# Antibody substitutions at a helical surface of a Leptonema putative lipoprotein

The surface that this antibody Fv covers on its target, a putative lipoprotein from Leptonema, is mostly helical, with hydrophobic side chains lying among charged and polar ones. All structures here are modeled, so every effect on binding is a prediction rather than a measurement.

Target sequence, possibly a single domain: MARILVLAILTLLFTACHDPVEQKCLKICDKVVQCAASDQGAELQTRVRISCMDGCTIHQADILECYNENMECETLGKCMFNAIMSQY

Starting heavy (HC) and light (LC) variable domains: VH: QVQLVQSGAEVKKPGSSVKVSCKASGYTFTYYSINWVRQAPGQGLEWMGRVSPYSGSTDYAEKFKKRVTITADKSTSTAYMELSSLRSEDTAVYYCARALFFYLALAYWGQGTLVTVSS VL: EIVLTQSPDFQSVTPKEKVTITCSANSASPFYYWYQQKPDQSPKLWVHGFNYLESGVPSRFSGSGSGTDFTLTINSLEAEDAATYYCHHVYNYTSTFGGGTKVEIK

A model of the two together, with the target as the first chain:
Amino acid sequence: MARILVLAILTLLFTACHDPVEQKCLKICDKVVQCAASDQGAELQTRVRISCMDGCTIHQADILECYNENMECETLGKCMFNAIMSQY
Amino acid sequence: QVQLVQSGAEVKKPGSSVKVSCKASGYTFTYYSINWVRQAPGQGLEWMGRVSPYSGSTDYAEKFKKRVTITADKSTSTAYMELSSLRSEDTAVYYCARALFFYLALAYWGQGTLVTVSS
Amino acid sequence: EIVLTQSPDFQSVTPKEKVTITCSANSASPFYYWYQQKPDQSPKLWVHGFNYLESGVPSRFSGSGSGTDFTLTINSLEAEDAATYYCHHVYNYTSTFGGGTKVEIK
Repeated sequence: MARILVLAILTLLFTACHDPVEQKCLKICDKVVQCAASDQGAELQTRVRISCMDGCTIHQADILECYNENMECETLGKCMFNAIMSQY
Repeated sequence: QVQLVQSGAEVKKPGSSVKVSCKASGYTFTYYSINWVRQAPGQGLEWMGRVSPYSGSTDYAEKFKKRVTITADKSTSTAYMELSSLRSEDTAVYYCARALFFYLALAYWGQGTLVTVSS
Repeated sequence: EIVLTQSPDFQSVTPKEKVTITCSANSASPFYYWYQQKPDQSPKLWVHGFNYLESGVPSRFSGSGSGTDFTLTINSLEAEDAATYYCHHVYNYTSTFGGGTKVEIK
């Protein structure tokens, strides 16, 4: 009983503690899809979102140096591009 | 649906300039860069440059930097490419193309504009 | 100066056989794309980064690679795949195209 309850509580605590990186990237990538694929079919929008999330979770620190929620699409594109290119 | 419609074919003399237009429709013009790519007869694709219709900022290929001017007019949703000091080697089909992301893949292409430079 | 070397320039390939087209850049970037062009037509975006096929592109096409080297593969060539293929690489806001690969049916 106590071991199962402790495991259940720990699991709930982990699921209730949202990953701040993931949450910020979700918002950023929603905007990326809007800017890059809003006039595309659902398949492309999904692939753009997945690719963005992969890149954003790796490069979040660099993206957050330039990102703000009020960015225009051009500025967001430069921010994402520069952040990803910083490894190369 | 996204469309890029270019101005018609032109015949030019060496030393003159040409200005090709690209009218965009079916999307928010200021959100995506317009790129210019040319293709000489029987040859490959050659990127010339791009413009941001939002800010007017440009990136040019080094080969064309001194002779090309790329602009965008927000009010008419039209991009322009002007190539000066034309030579016979500039005979090509000139394409405009819209990126998916700023500075990324070229998803939508105009029909092309043949520019012939001959004396 | 960014250099993008595409090879081969030309392939004549028996139907159902595998086609491999390669590009090599002198600067590393994750931003690479493939275009298909048939005679008298505008180029079409065919495969873009992260191995995503454009809508309507058959699953026999795939892209792979990293940094400086990337490959387009047609795992079983069909007659309709006869075309010229171009790679495209973006580095420091500069786009560069490869020289192209003309693929013909033998």

Numbering is sequential along each chain. Antibody residues carry HC or LC, and unprefixed residues belong to the target. Each design is built on and compared with the reference, the best design so far.

## HC F to L at position 101

With leucine at this CDR-H3 position, the design ranks worse. HC F101 rests against V32, A36 and V48, whereas the variant cannot be placed reliably on the target. This hydrophobic patch may need the larger, flatter ring.

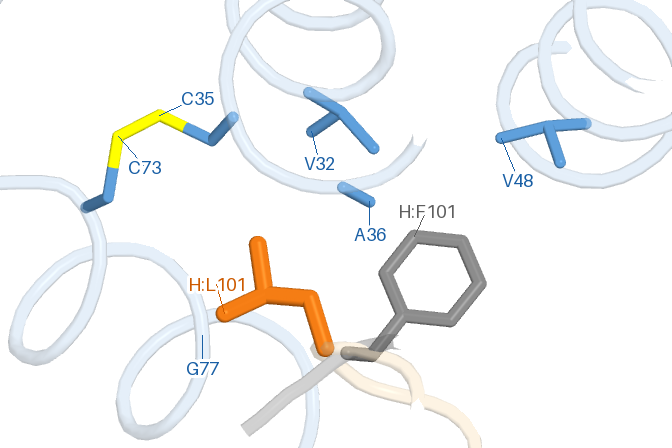
HC F to L at position 101 near V32, A36 and V48, with the old side chain gray, the new one orange and target residues blue. Only one of the repeated predictions is pictured each time, with dashes for its possible hydrogen bonds; the text follows the consensus of the predictions, so the two can differ.

## HC Y to D at position 32, L to G at 100, F to Y at 101 and F to L at 102

These four substitutions decrease predicted affinity. In the reference, HC Y32 hydrogen-bonds to the C35 backbone, HC L100 grazes the target, and the two phenylalanines cover the V32 patch and C73 and E74. No dependable binding mode emerges, and no single substitution can be blamed.

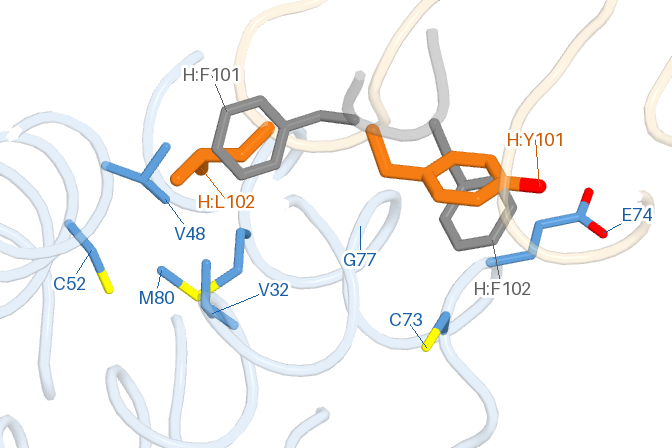
HC F to Y at position 101 and F to L at 102, near V32, V48, C73 and E74.

## HC F to N at position 102

Asparagine here ranks better and becomes the reference. The ring lay against C73 and E74, while HC N102 sits against G77. HC Y54 gains a backbone hydrogen bond to E74 and HC F101 reaches C35, although the HC S52 bond to E74 and the HC R98 salt bridge to D39 disappear. A smaller polar residue may let the loop settle closer to the helix.

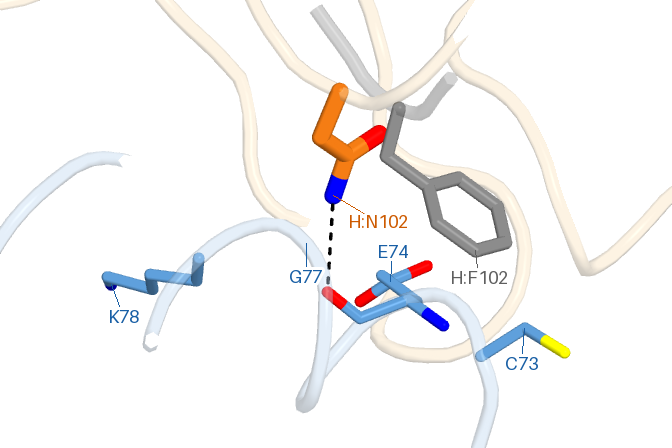
HC F to N at position 102, beside C73, E74, G77 and K78.

## HC Y to S at position 31

Predicted affinity increases with serine in this CDR-H1 position, and the substitution is kept. The tyrosine touched C35 and C73, but HC S31 retains only C73, and HC F101 loses V32. These losses do not explain the gain, though the ring may have crowded the site.

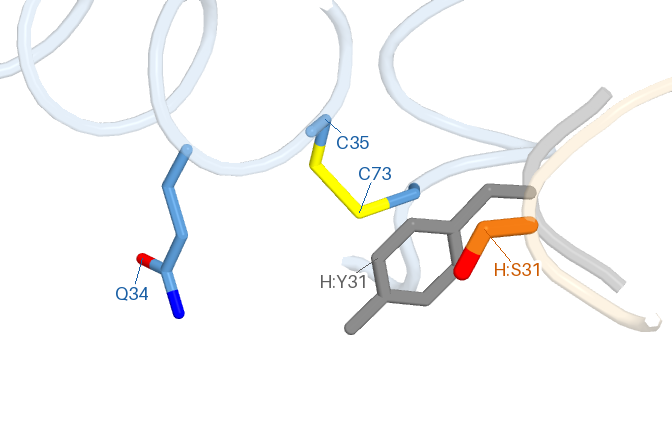
HC Y to S at position 31, beside Q34, C35 and C73.

## HC Y to H at position 27 and S to L at 52

The pair ranks better, and both are carried forward. HC Y27 only brushed D39, and the histidine makes no lasting contact. In CDR-H2, HC L52 reaches K78 as well as the E74 that serine touched, plausibly lying along their nonpolar stems. HC L100 gains Q40 and LC Y52 gains E43, while HC Y32 loses its packing against C35. The leucine is the likelier contributor, but is not tested alone.

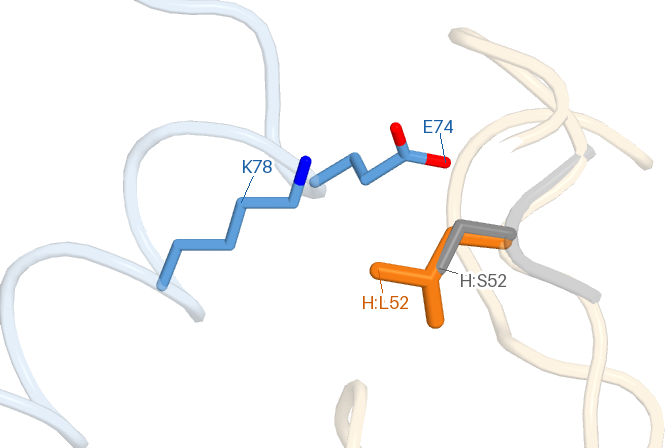
HC S to L at position 52, beside E74 and K78.

## HC F to L at position 101 and Y to Q at 103

Replacing both CDR-H3 rings sharply decreases predicted affinity. HC F101 by now covers C35, A36, L76 and G77, and HC Y103 lies against K78 and F81. The variant has no credible docked position, echoing the earlier result for leucine alone.

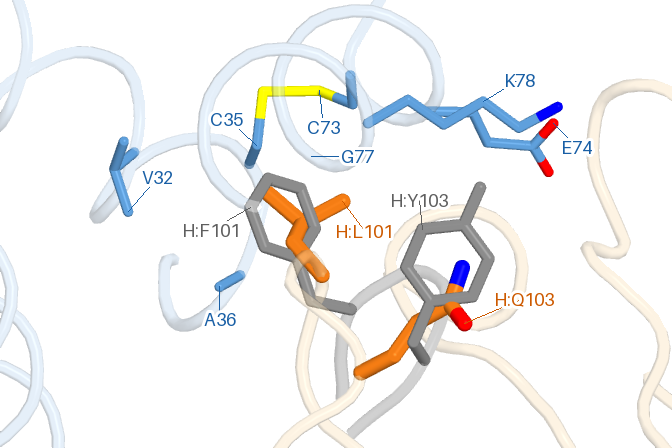
HC F to L at position 101 and Y to Q at 103, near C35, A36, G77 and K78.

## HC F to A at position 101, Y to M at 103 and Y to Q at 108, with LC Y to F at 52

This combination ranks far worse. HC A101 merely grazes A36, HC M103 touches G77 instead of K78 and F81, and LC F52 leaves E43, L44 and R47 for S51. HC Q108 preserves the hydrogen bond to Q40. New CDR-H1 contacts with C35 and D39 apparently cannot offset the lost central packing.

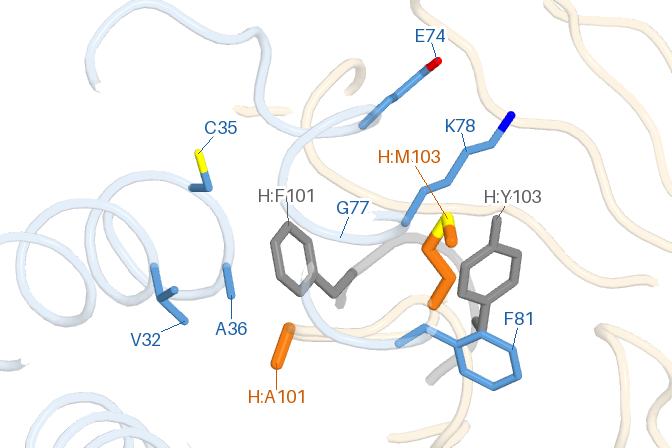
HC F to A at position 101 and Y to M at 103, near A36, G77, K78 and F81.

## HC Y to F at position 54

Removing this CDR-H2 hydroxyl leaves the ranking essentially unchanged, and the reference stands. Either ring lies against E72 and E74. The hydrogen bond to E74 survives because it comes from the antibody backbone.

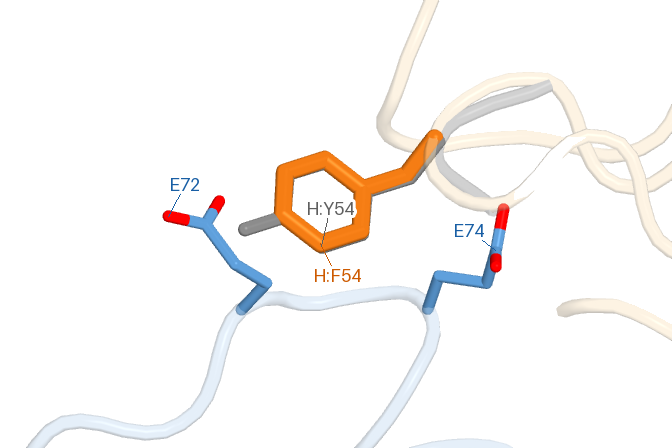
HC Y to F at position 54, beside E72 and E74.

## HC Y to F at position 54, with LC Y to F at 52

With both hydroxyls removed, predicted affinity holds steady, and neither substitution is kept here. HC F54 retains the tyrosine's contacts, and LC F52, in CDR-L2, still covers E43, L44 and R47. Both hydroxyls appear dispensable.

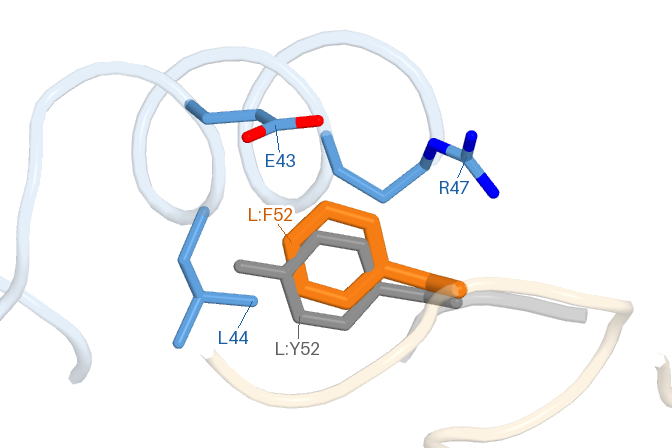
LC Y to F at position 52, beside E43, L44 and R47.

## HC Y to D at position 54

Aspartate ranks about level with the reference and is not adopted. Contact with E72 goes, but the packing and backbone bond to E74 remain, and HC Y32 regains C35. Tolerance of an acid beside glutamates suggests that the backbone matters most here.

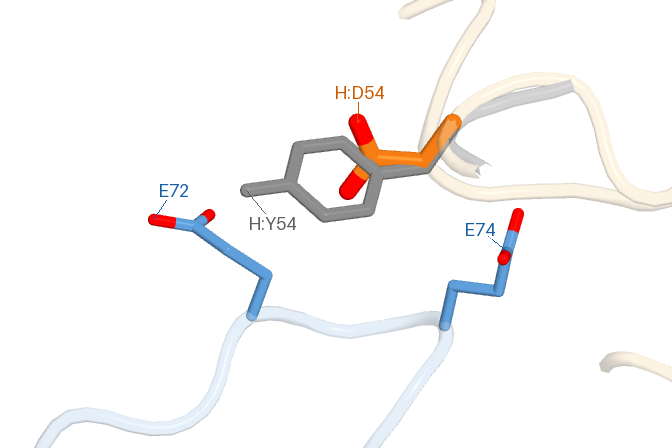
HC Y to D at position 54, beside E72 and E74.

## LC Y to I at position 52

Isoleucine makes little difference to predicted affinity, so the tyrosine stays. LC I52 keeps R47 but gives up E43 and L44, suggesting that those two contacts add little.

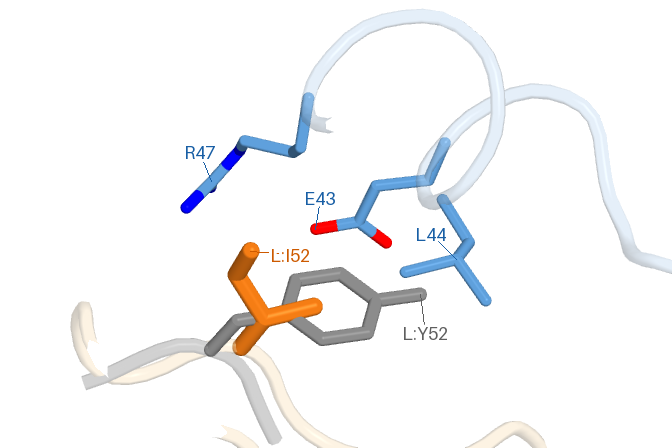
LC Y to I at position 52, beside E43, L44 and R47.

## HC T to V at position 30 and Y to F at 54, with LC Y to F at 52 and N to Q at 92

Together these increase predicted affinity, and all four enter the reference. HC T30 only skimmed E74, whereas HC V30 nestles against C35, A36, S38 and D39. HC S31 forms a backbone-to-backbone hydrogen bond with C35 and HC F101 adds V32 and M80, while HC Y32 loses its bond to C35.

HC F54 keeps E74 but not E72, LC F52 keeps the tyrosine's partners, and LC Q92 remains peripheral near F81, M85 and now Y88. Since the two phenylalanines were neutral together, a valine-driven rearrangement of CDR-H1 is a plausible cause, although no design isolates it.

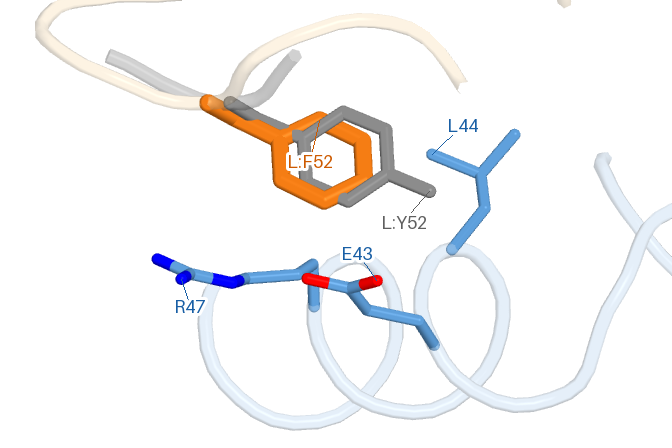
LC Y to F at position 52, shown with E43, L44 and R47.

## HC L to T at position 52 and Y to R at 103, with LC F to V at 31 and Y to L at 93

The resulting design ranks far worse, and its placement is uncertain. All four original residues touch K78 or F81, with LC F31 also covering I84 and M85 and LC Y93 hydrogen-bonding to N82. The substitutions strip three rings from one helix face and may put a positive charge beside K78.

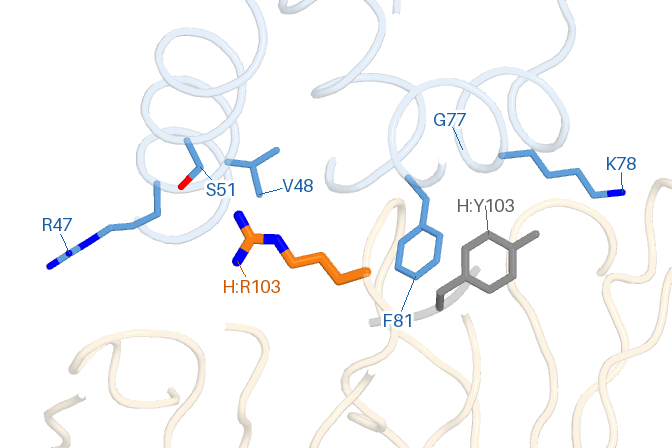
HC Y to R at position 103, laid onto the reference pose near K78 and F81.

## HC P to Y at position 53 and N to Y at 102, with LC F to V at 52 and Y to N at 93

Predicted affinity decreases steeply for this set, which yields no trustworthy complex. HC N102 now hydrogen-bonds to the E74 backbone, with HC P53 just reaching the same residue, so two tyrosines could crowd that spot. The LC substitutions also remove the rings that lay against R47 and F81.

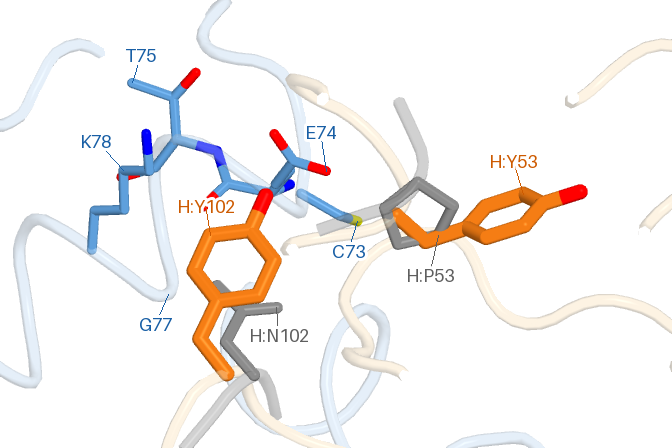
HC N to Y at position 102 and P to Y at 53, laid onto the reference pose near C73, E74 and G77.

## HC F to V at position 29 and S to N at 57, with LC F to W at 31 and Y to F at 93

This group ranks far worse. HC N57 lacks the serine's hydrogen bond to K78, and LC F93 keeps F81 but cannot bond to N82. LC W31 retains F81, I84 and M85, while HC position 29 stays marginal. HC L52 also loses K78, and LC F52 loses E43 and L44. The missing hydrogen bonds may contribute, but the effects cannot be separated.

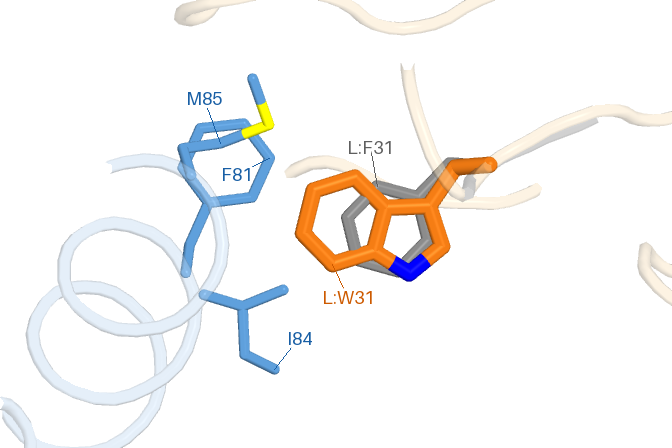
LC F to W at position 31, beside F81, I84 and M85.

## HC F to M at position 29 and L to H at 52

A large decrease in predicted affinity follows these two substitutions. HC M29 loses the phenylalanine's faint touch on C73, and HC H52 keeps E74 but not K78. The antibody shifts, gaining a salt bridge from LC E54 to R47 but losing the HC F54 bond to E74 and the packing of HC F101 on C35 and HC L104 on F81. Histidine may fit poorly, or HC F29 may support its loop from within.

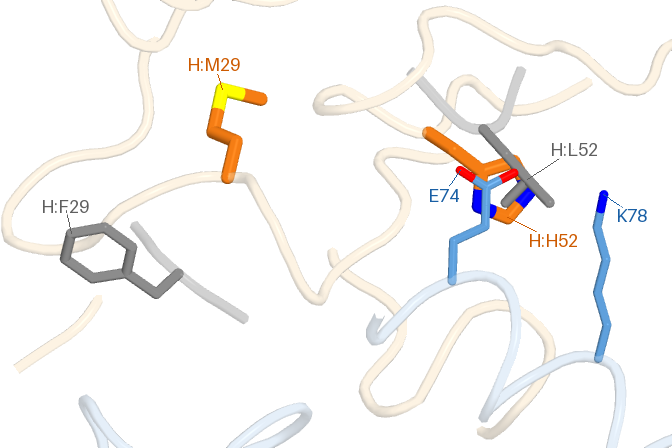
HC L to H at position 52 and F to M at 29, with E74 and K78.

## LC S to V at position 29

Valine alone in this CDR-L1 position ranks far worse. The serine lightly touches M85 and Y88, and the valine only Y88. LC P30 gains M85, while HC V30, across the interface, loses S38 and D39. These modest changes do not readily explain so large an effect, though a branched side chain might distort the loop.

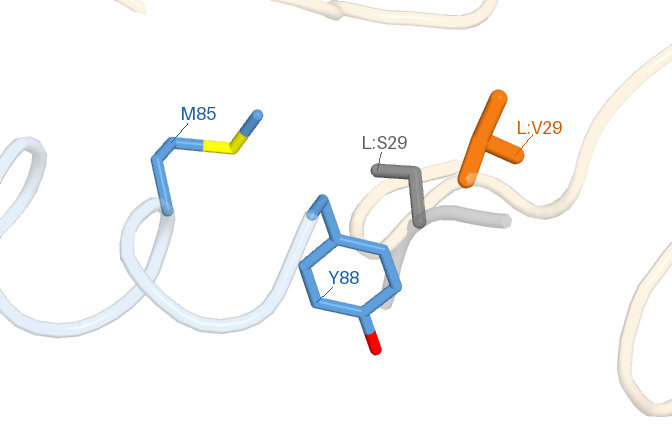
LC S to V at position 29, beside M85 and Y88.

## HC S to G at position 31, S to T at 55, L to F at 100 and Y to L at 103

These substitutions greatly decrease predicted affinity and leave the binding mode unresolved. In the reference, both serines hydrogen-bond to E74, HC L100 skims Q40 and L44, and HC Y103 covers K78 and F81. Disturbed hydrogen bonds, added bulk and the lost ring are all possible causes.

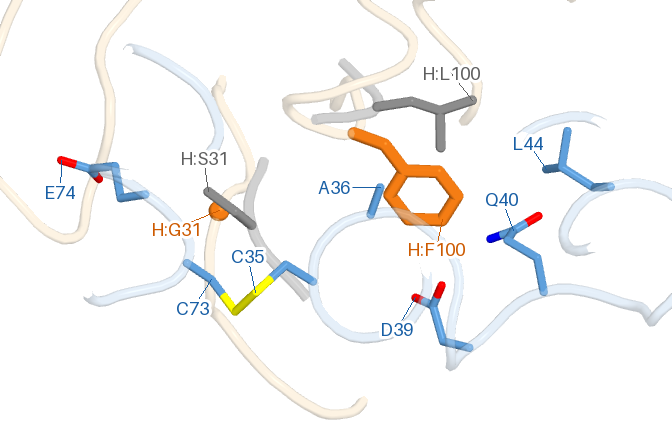
HC S to G at position 31 and L to F at 100, laid onto the reference pose near C35, Q40, L44 and E74.

## What the target asks of a binder

The best design ranks far better than the start and has a confidently modeled interface. It carries HC H27, V30, S31, L52, F54 and N102, with LC F52 and Q92.

Final sequence: VH: QVQLVQSGAEVKKPGSSVKVSCKASGHTFVSYSINWVRQAPGQGLEWMGRVLPFSGSTDYAEKFKKRVTITADKSTSTAYMELSSLRSEDTAVYYCARALFNYLALAYWGQGTLVTVSS VL: EIVLTQSPDFQSVTPKEKVTITCSANSASPFYYWYQQKPDQSPKLWVHGFNFLESGVPSRFSGSGSGTDFTLTINSLEAEDAATYYCHHVYQYTSTFGGGTKVEIK

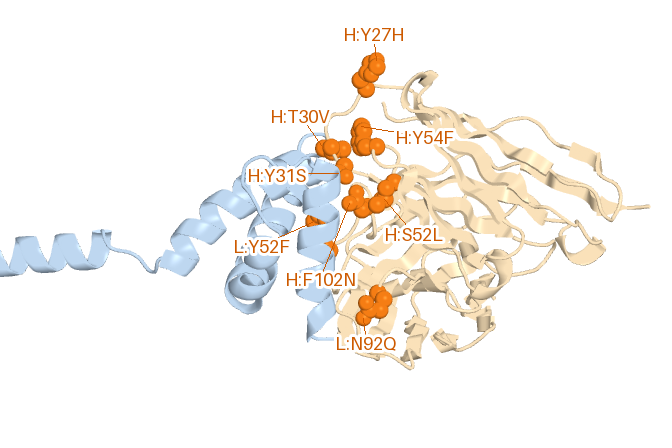
The final complex, with the target pale blue, the antibody pale orange and side chains that differ from the start as orange spheres.

The predictions favor phenylalanine at HC 101, filling the patch formed by V32, C35, A36, L76, G77 and M80. They also favor keeping the rings of HC Y103, LC F31 and LC Y93 around F81, although these were only changed in combinations.

Near C73 and E74, small polar residues at HC 31 and 102 outrank aromatic ones and hydrogen-bond to the target backbone. The best design flanks them with aliphatic side chains at HC 30 and 52. Its other polar links join HC S55 to E74, HC S57 to K78, HC T28 and HC R98 to D39, HC Y108 to Q40 and LC Y93 to N82.

HC 54 and LC 52 tolerate several side chains. The predictions argue against shrinking HC F101, returning rings to HC 31 or 102, and placing valine at LC 29, where even a lightly contacting serine appears to matter.